# Editing a minibinder against an anti-sigma F factor antagonist

The target is an anti-sigma F factor antagonist from Clostridia, possibly a single domain of the full protein.

Target sequence: MLLNTVTMDGSLVVKVKGELDLLTAETFRNLVERELNRGRAQNLILDMEHVSFIDSSGLGVILGRYRRIREQGGTMAIVGVKPHVKRILELAGIMGIIKIYEETDQALADVN

The starting design is a 72-residue minibinder that meets the target with two helices.

Starting sequence: GSSSGISEETKKDFQEFAKFLEKRIEPLEKQAEVLEKEIDDDDEDAKEELKQVIEKIDKLQYLLDEFLKEAQ

Folding the sequences together gives this model.
Amino acid sequence: MLLNTVTMDGSLVVKVKGELDLLTAETFRNLVERELNRGRAQNLILDMEHVSFIDSSGLGVILGRYRRIREQGGTMAIVGVKPHVKRILELAGIMGIIKIYEETDQALADVN
Amino acid sequence: GSSSGISEETKKDFQEFAKFLEKRIEPLEKQAEVLEKEIDDDDEDAKEELKQVIEKIDKLQYLLDEFLKEAQ
């Protein structure tokens, strides 16, 4: 799993490449929490364009970031999900609480 | 200190996700119970609805069971 972050217009953009699963969930969680704790972003945009696989562990840490963002009054969005990942997000009910966009710019415009 | 090698903070994420899934499963189980009690043998639309509800429960239960395995 590879992670890249950038803060844009008060939003933390996290790009994930590879798998969000039991082996990677804690690393993902800790990175995102560290970046949010710097206090430069109110919103979180999770770019999943290069995510090949997600399981219940990945879904759990995504939900945890959603709750953290809500606690600080921000908005969370997801960008660029592949069809099989989208089906899992939909089944689990994540799409009922987190909006999904095709492009980062769409998410940036909407979370502000 | 976790016996599974997962931090307490990450375990809290997993516990909250299990609750989130249970909140999705619970109303479907109640719907299935009502359908099972009230379906006439001739009501094919209600039988198909029950089948679809049970299939969704099974898929969500699979996700929940994977979580319980991972959170040990």

The target site is largely helical. It combines a nonpolar surface (L59, G60, V61, L63, L91, A92 and I97) with the serines S56 and S57, a loop leucine, L22, and the charged residues E26, R29, R65 and R67. All structures and outcomes here are computed, and none has been tested by experiment.

Each design is made from, and compared with, the best one so far, called the parent sequence. Edits always refer to binder residues.

## F20W, E66Q and E70D

F20, in the binder's first helix, packs against target L63, G93 and I97. In the second helix, E66 grazes target S56 and E70 rests on target L22. The three edits together are predicted to strengthen binding, and this design becomes the parent sequence.

W20 keeps the packing and adds a hydrogen bond to the backbone of target A92, which phenylalanine's ring cannot donate. Q66 has no steady contact, D70 stays on target L22, and binder F14 now reaches that leucine too. The new bond is a plausible cause, though no edit is tested alone.

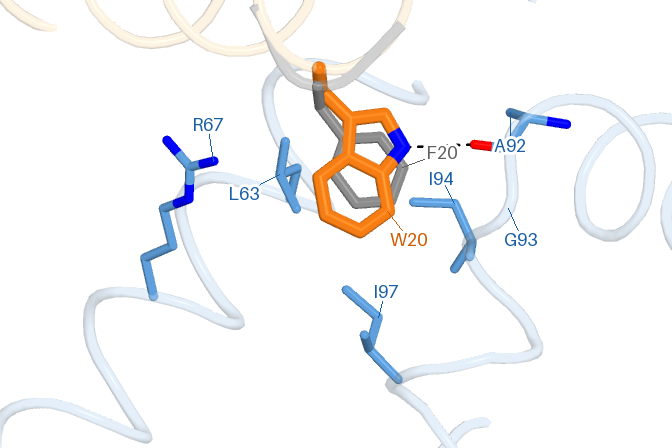
F20W near target L63, A92, G93 and I97, with the old side chain gray, the new one orange and target residues blue. These views use one predicted model apiece and draw its polar contacts as dashes; only those that persist from model to model count as bonds in the text.

## F14P and L63M

Binder F14 lies against target L22, A25 and S57, while binder L63 makes a backbone hydrogen bond to target S56. Predicted affinity decreases sharply, and the model finds no reliable bound arrangement. Proline probably disturbs the first helix as well as removing an aromatic ring, but L63M may contribute.

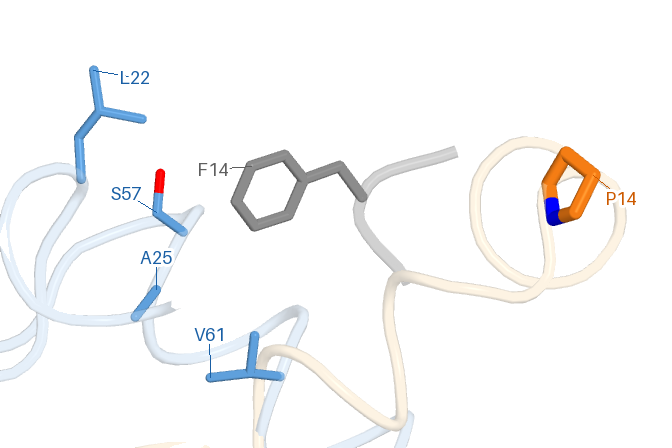
F14P laid onto the parent's pose, beside target L22, A25, S57 and V61.

## Q52F

Q52, in the second helix, has no lasting contact with the target. The design ranks about level with the parent sequence, which is retained. F52 makes no steady contact either, so its extra nonpolar surface apparently has nothing to bury against.

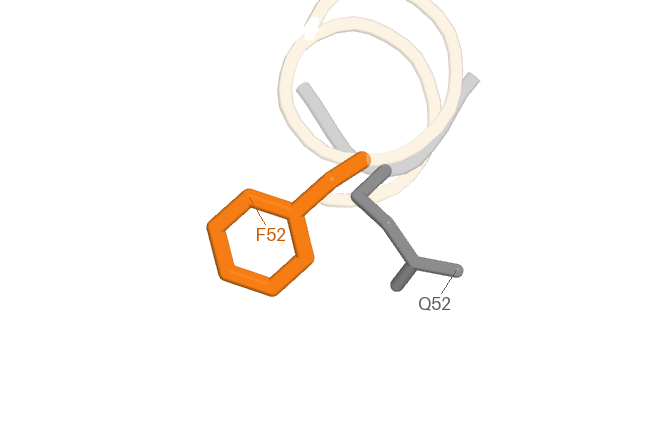
Q52F, with no target residue close enough to be drawn.

## D13L and F17L

Binder D13 forms salt bridges with target R29 and R65 and touches V61. One turn along, F17 covers target S56, L59, G60, L63 and A92. With leucine at both positions, the modelled interaction gets much weaker and its geometry becomes uncertain. Leucine cannot pair with arginine and is smaller than phenylalanine, so either loss could be responsible.

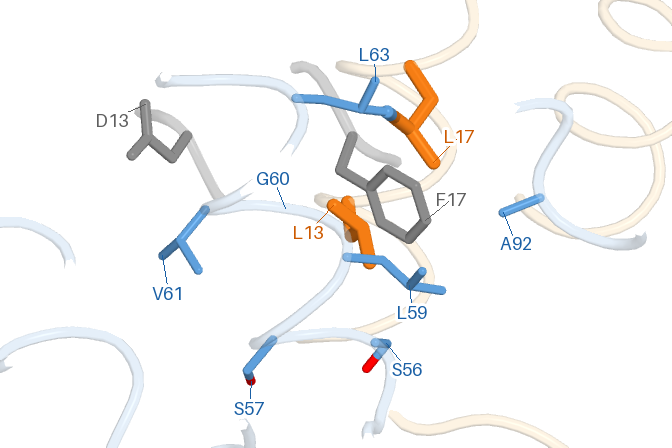
F17L and D13L, with target S56, S57, L59, G60, V61, L63 and A92.

## D13N, R24I and F67N

Besides D13, partner of target R29 and R65, these edits replace R24, which hydrogen-bonds to the backbone of target L91 and packs on A92 and G93, and F67, which leans on target S56. The design comes out far behind in the prediction, without a dependable pose. Asparagine resembles aspartate but lacks its charge, and isoleucine cannot donate a side-chain hydrogen bond. These likely costs cannot be separated from losing the ring at 67.

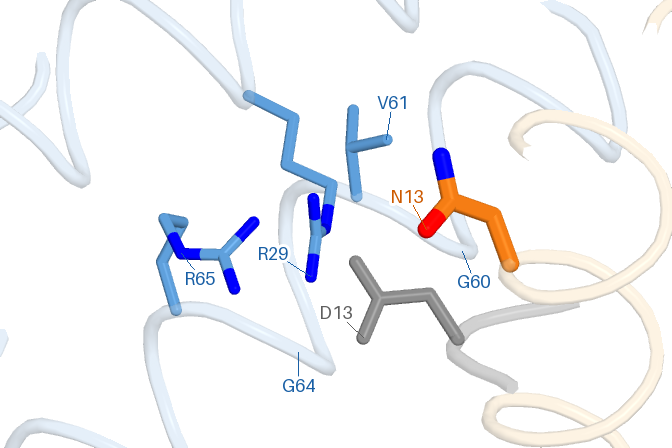
D13N among target R29, G60, V61, G64 and R65.

## F14Y and K56Q

Binder F14 contacts target L22, A25 and S57, and binder K56 only brushes target L91. Predicted affinity is essentially unchanged, so the parent sequence stays. Y14 keeps S57 but loses L22 and A25, while Q56 remains marginal. Another aromatic ring seems acceptable at 14, even with less packing.

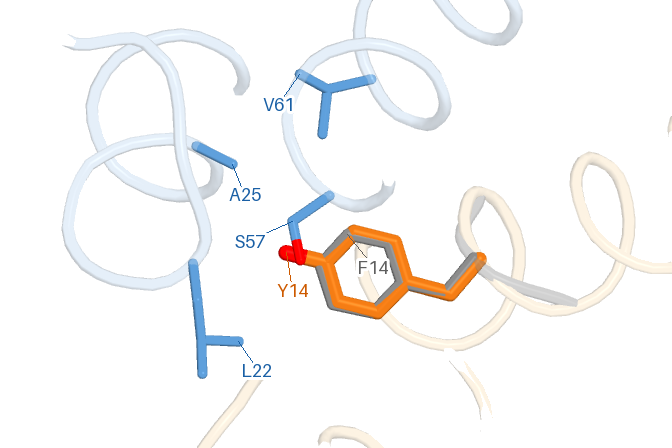
F14Y beside target L22, A25, S57 and V61.

## F14M, E16W and W20R

All three positions lie in the first helix. F14 sits on target L22, A25 and S57, E16 forms a salt bridge with target R67, and W20 packs on target L63, G93 and I97 while bonding to A92. The combination is predicted to weaken binding greatly, and no trustworthy complex emerges. Placing arginine on a nonpolar patch near target R67, while removing that residue's acidic partner, is one possible explanation.

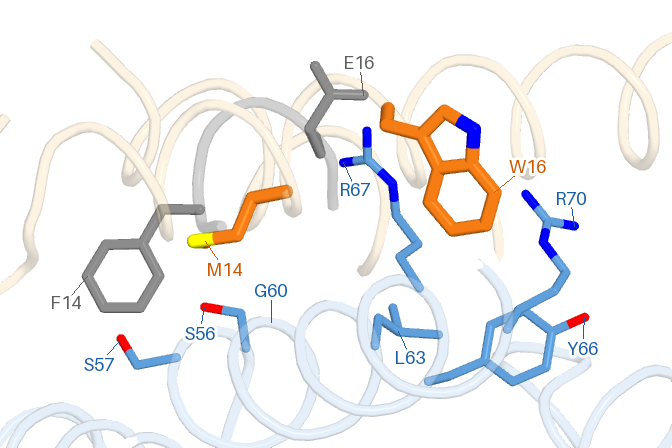
F14M and E16W, with target residues including S57, G60, L63 and R67.

## F17M and K59L

Binder F17 spans target S56, L59, G60, L63 and A92, and binder K59 lies against target L91. This design ranks higher and becomes the parent sequence.

M17 packs on a narrower patch, target L59, G60 and L63. Binder L59 keeps the contact with target L91, and W20 loses its contact with target G93. Flexible methionine may settle more easily over the glycine, or leucine may suit L91 better than lysine does. The contacts themselves do not explain the gain.

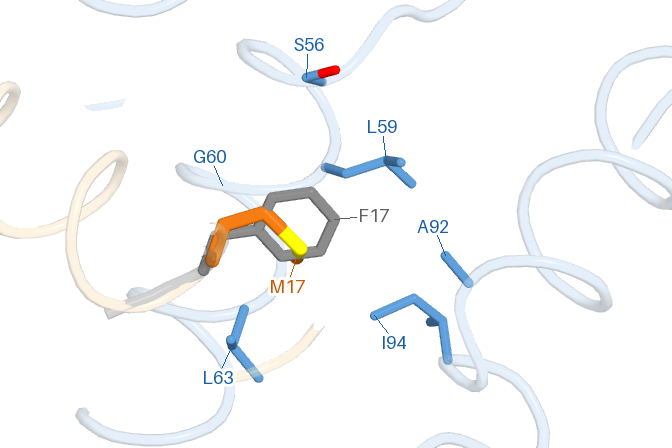
F17M near target S56, L59, G60, L63, A92 and I94.

## M17T and R24I

M17 rests on target L59, G60 and L63, and R24 bonds to the backbone of target L91. Predicted affinity decreases steeply, leaving the binder's placement unresolved. Both replacements are short and branch next to the backbone, so they probably cannot reach as far as the side chains they replace.

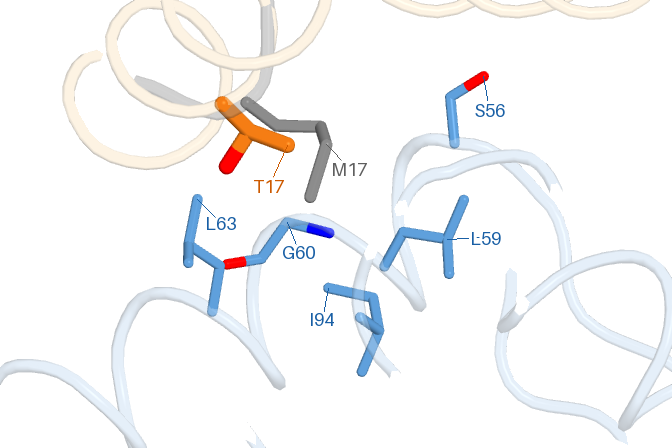
M17T laid onto the parent's pose, near target L59, G60 and L63.

## E9D, L60R and D70V

Binder E9 packs against target R29, binder L60 against target L91, and binder D70 only lightly against target L22. The design ranks far lower, and the model cannot dock it convincingly. L60R puts a charge into a leucine-to-leucine contact, making it a reasonable suspect, although the other edits are not cleared.

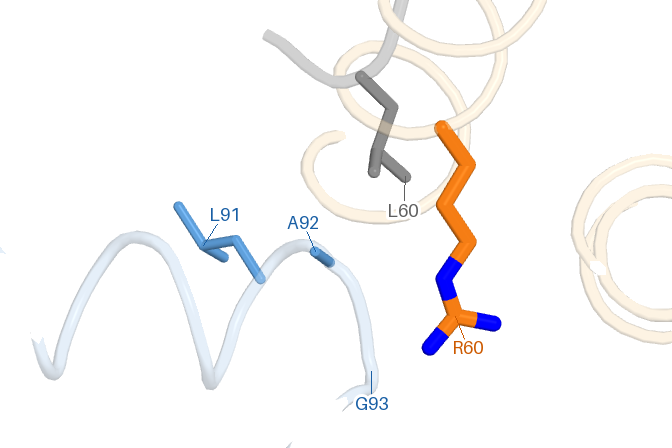
L60R beside target L91, A92 and G93.

## F14N

This edit alone replaces the binder ring that touches target L22, A25 and S57. The modelled interaction gets weaker, and the parent sequence is kept.

N14 scarcely reaches S57 and leaves the other partners behind. Binder T10 also loses its packing on target E26, while D13 gains contact with target G60. Since tyrosine was tolerated without touching L22 or A25, the likely requirement is a large side chain that still packs on S57.

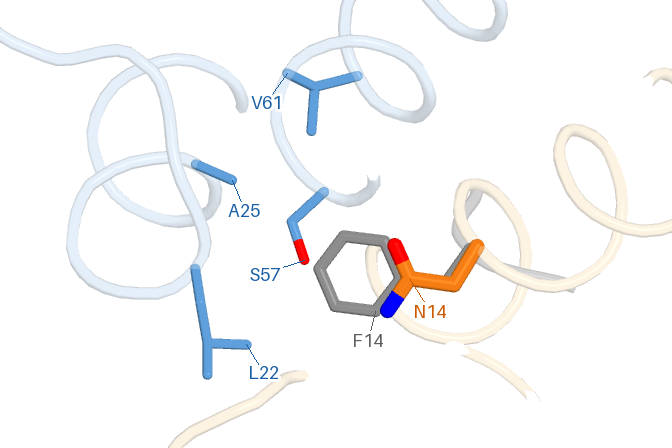
F14N beside target L22, A25, S57 and V61.

## E9W, T10V and L59Y

Binder E9 and T10 contact target R29 and E26, respectively, and binder L59 contacts target L91. These edits are predicted to weaken binding severely, with no credible pose remaining. Removing an acid and a hydroxyl may leave this charged edge of the site poorly matched, and the new rings could also crowd the interface.

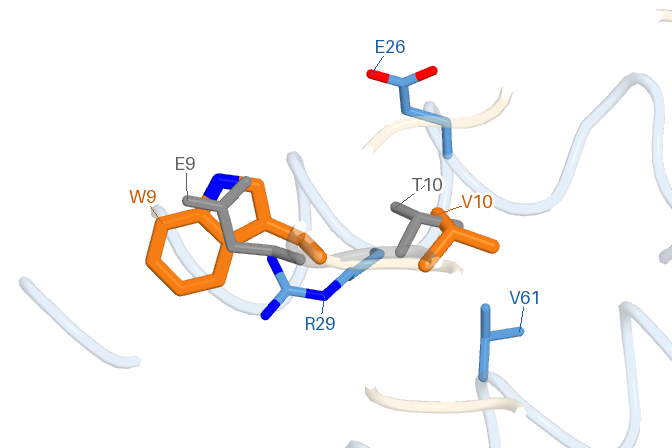
T10V and E9W, with target E26, R29 and V61.

## F67I

In the parent sequence, binder F67 packs on target S56 and S57. With isoleucine there, predicted affinity increases, and the edit is carried forward.

I67 keeps that packing and gains a backbone hydrogen bond to target S56. Binder D70 now hydrogen-bonds to target S57, and R24 to the backbone of target A92. Isoleucine's side chain forms no hydrogen bonds, so the benefit is probably indirect: a smaller nonpolar group may let the helices seat more closely.

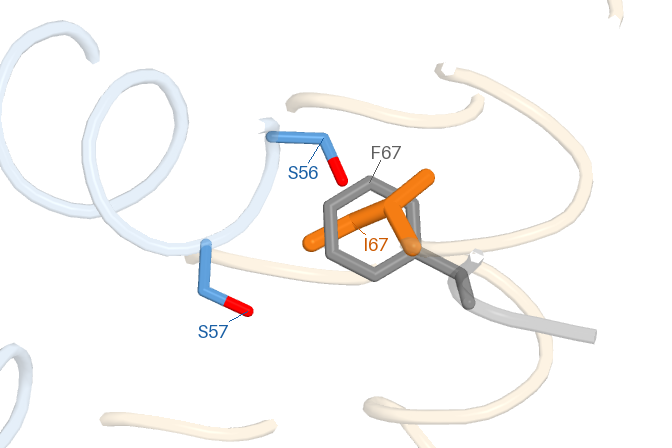
F67I against target S56 and S57.

## D13S, L63A and I67D

Binder D13 pairs with target R29 and R65. Binder L63 and I67 both pack on target S56 and make backbone hydrogen bonds to it, with L63 also touching target L91 and I67 touching S57. The design falls far behind in the prediction and has no well-defined pose. Losing salt bridges on one helix and nonpolar packing on the other plausibly undermines both.

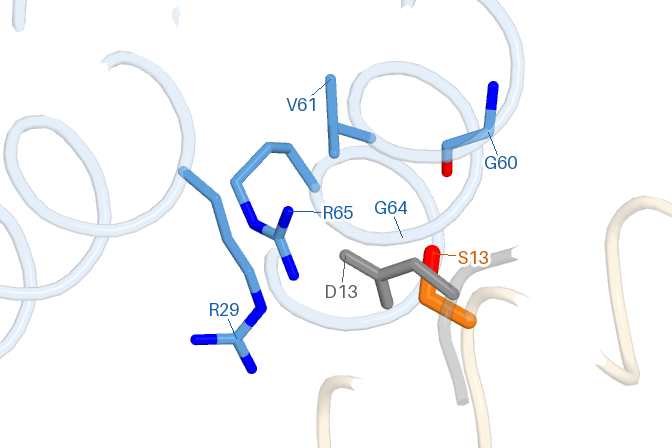
D13S laid onto the parent's pose, near target R29, V61 and R65.

## E9Q, R24L and L60F

Binder E9 touches target R29, R24 bonds to the backbone of target L91 and A92, and L60 packs on L91. The modelled interaction becomes far weaker, and its arrangement is unreliable. As with isoleucine, leucine at 24 cannot reproduce arginine's hydrogen bonds. That is a recurring suspect, but the larger F60 or neutral Q9 could also matter.

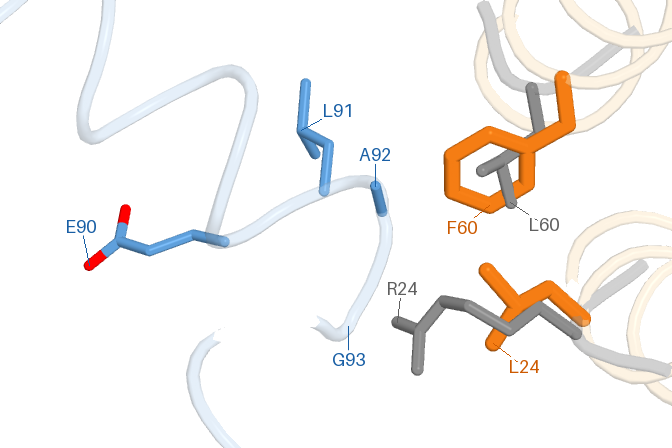
R24L and L60F, with target E90, L91, A92 and G93.

## E9K, D13N and I67V

Binder E9 lies on target R29, D13 pairs with R29 and R65, and I67 sits on target S56 and S57. This design ranks much lower, with no convincing binding mode. The first two edits remove negative charges and add a positive one near the target's arginines, which probably matters more than trimming isoleucine to valine.

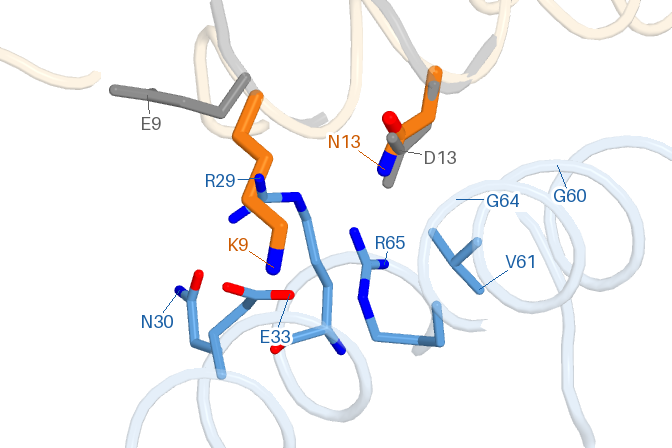
D13N and E9K laid onto the parent's pose, near target R29, V61 and R65.

## E16L, L59D and D70S

Binder E16 forms a salt bridge with target R67, and binder L59 packs on target L91. Binder D70 touches target L22 and bonds to S57, but lies near the like-charged target D55. Predicted binding holds about steady, and the edits are not adopted.

L16 packs on target L63 and R67, D59 still touches L91, and S70 keeps the bond to S57 while giving up the L22 contact and the charge repulsion. These positions appear adaptable, although gains and losses may be cancelling.

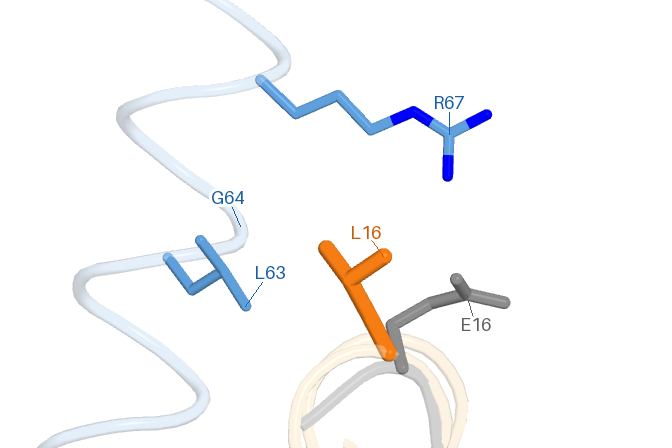
E16L near target L63, G64 and R67.

## W20Y and K56Q

Binder W20 packs on target L63 and I97 and bonds to the backbone of A92, while binder K56 now packs on target L91. The design comes out behind in the prediction, so the parent sequence stands.

Y20 keeps L63 but loses I97, and instead touches target G93 and bonds to its backbone. Q56 still packs on L91. Binder R24 loses its bond to target A92, and I67 its packing on target S57. Because K56Q appeared earlier in a design that ranked level, the changed ring is the likelier cause.

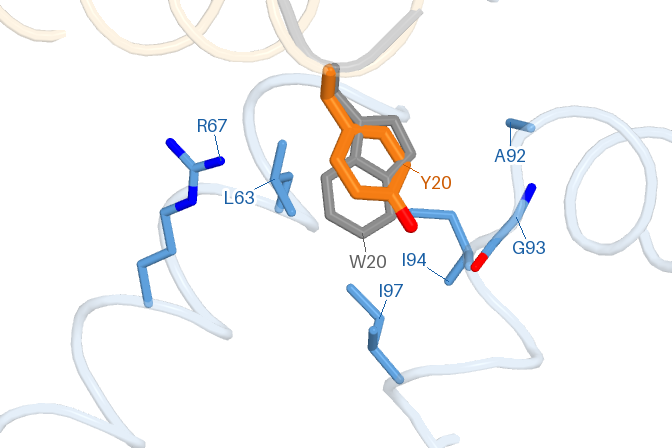
W20Y near target L63, A92, G93 and I97.

## What this target wants from a binder

The best design overall is the one produced by F67I. It carries F20W, E66Q, E70D, F17M, K59L and F67I, ranks far higher than the start, and has a confidently predicted interface.

Final sequence: GSSSGISEETKKDFQEMAKWLEKRIEPLEKQAEVLEKEIDDDDEDAKEELKQVIEKIDLLQYLLDQILKDAQ

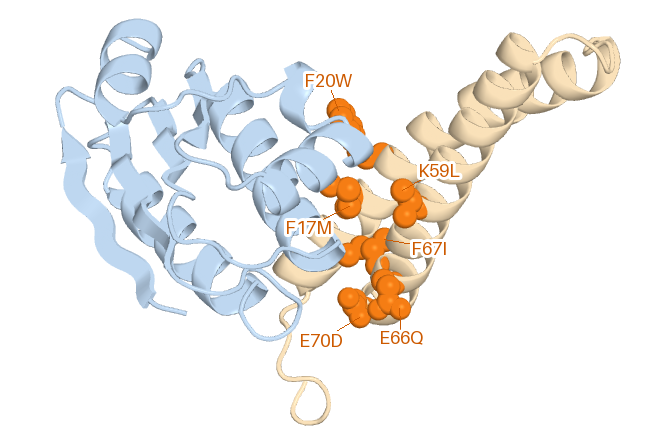
The final complex, with the target pale blue, the binder pale orange and side chains that differ from the start as orange spheres.

On the binder's first helix, the predictions favor aspartate at 13 facing target R29 and R65, an aromatic ring at 14 against target S57, and methionine at 17 over target L59, G60 and L63. Tryptophan at 20 combines nonpolar packing with a bond to the target backbone at A92, and arginine at 24 bonds to the backbone at L91 and A92.

On the second helix, they favor leucines at 60 and 63 against target L91, and isoleucine over phenylalanine at 67 beside target S56 and S57. Binder positions 16, 59 and 70 seem more permissive, and a ring at 52 adds nothing.

The predictions argue against proline or a small polar residue at 14, removing the charge at 13, replacing R24 with a nonpolar residue, and putting charges at 20, 60 or 67. Only F14N and F67I isolate an effect at the interface, so the other preferences remain inferences from edits made together.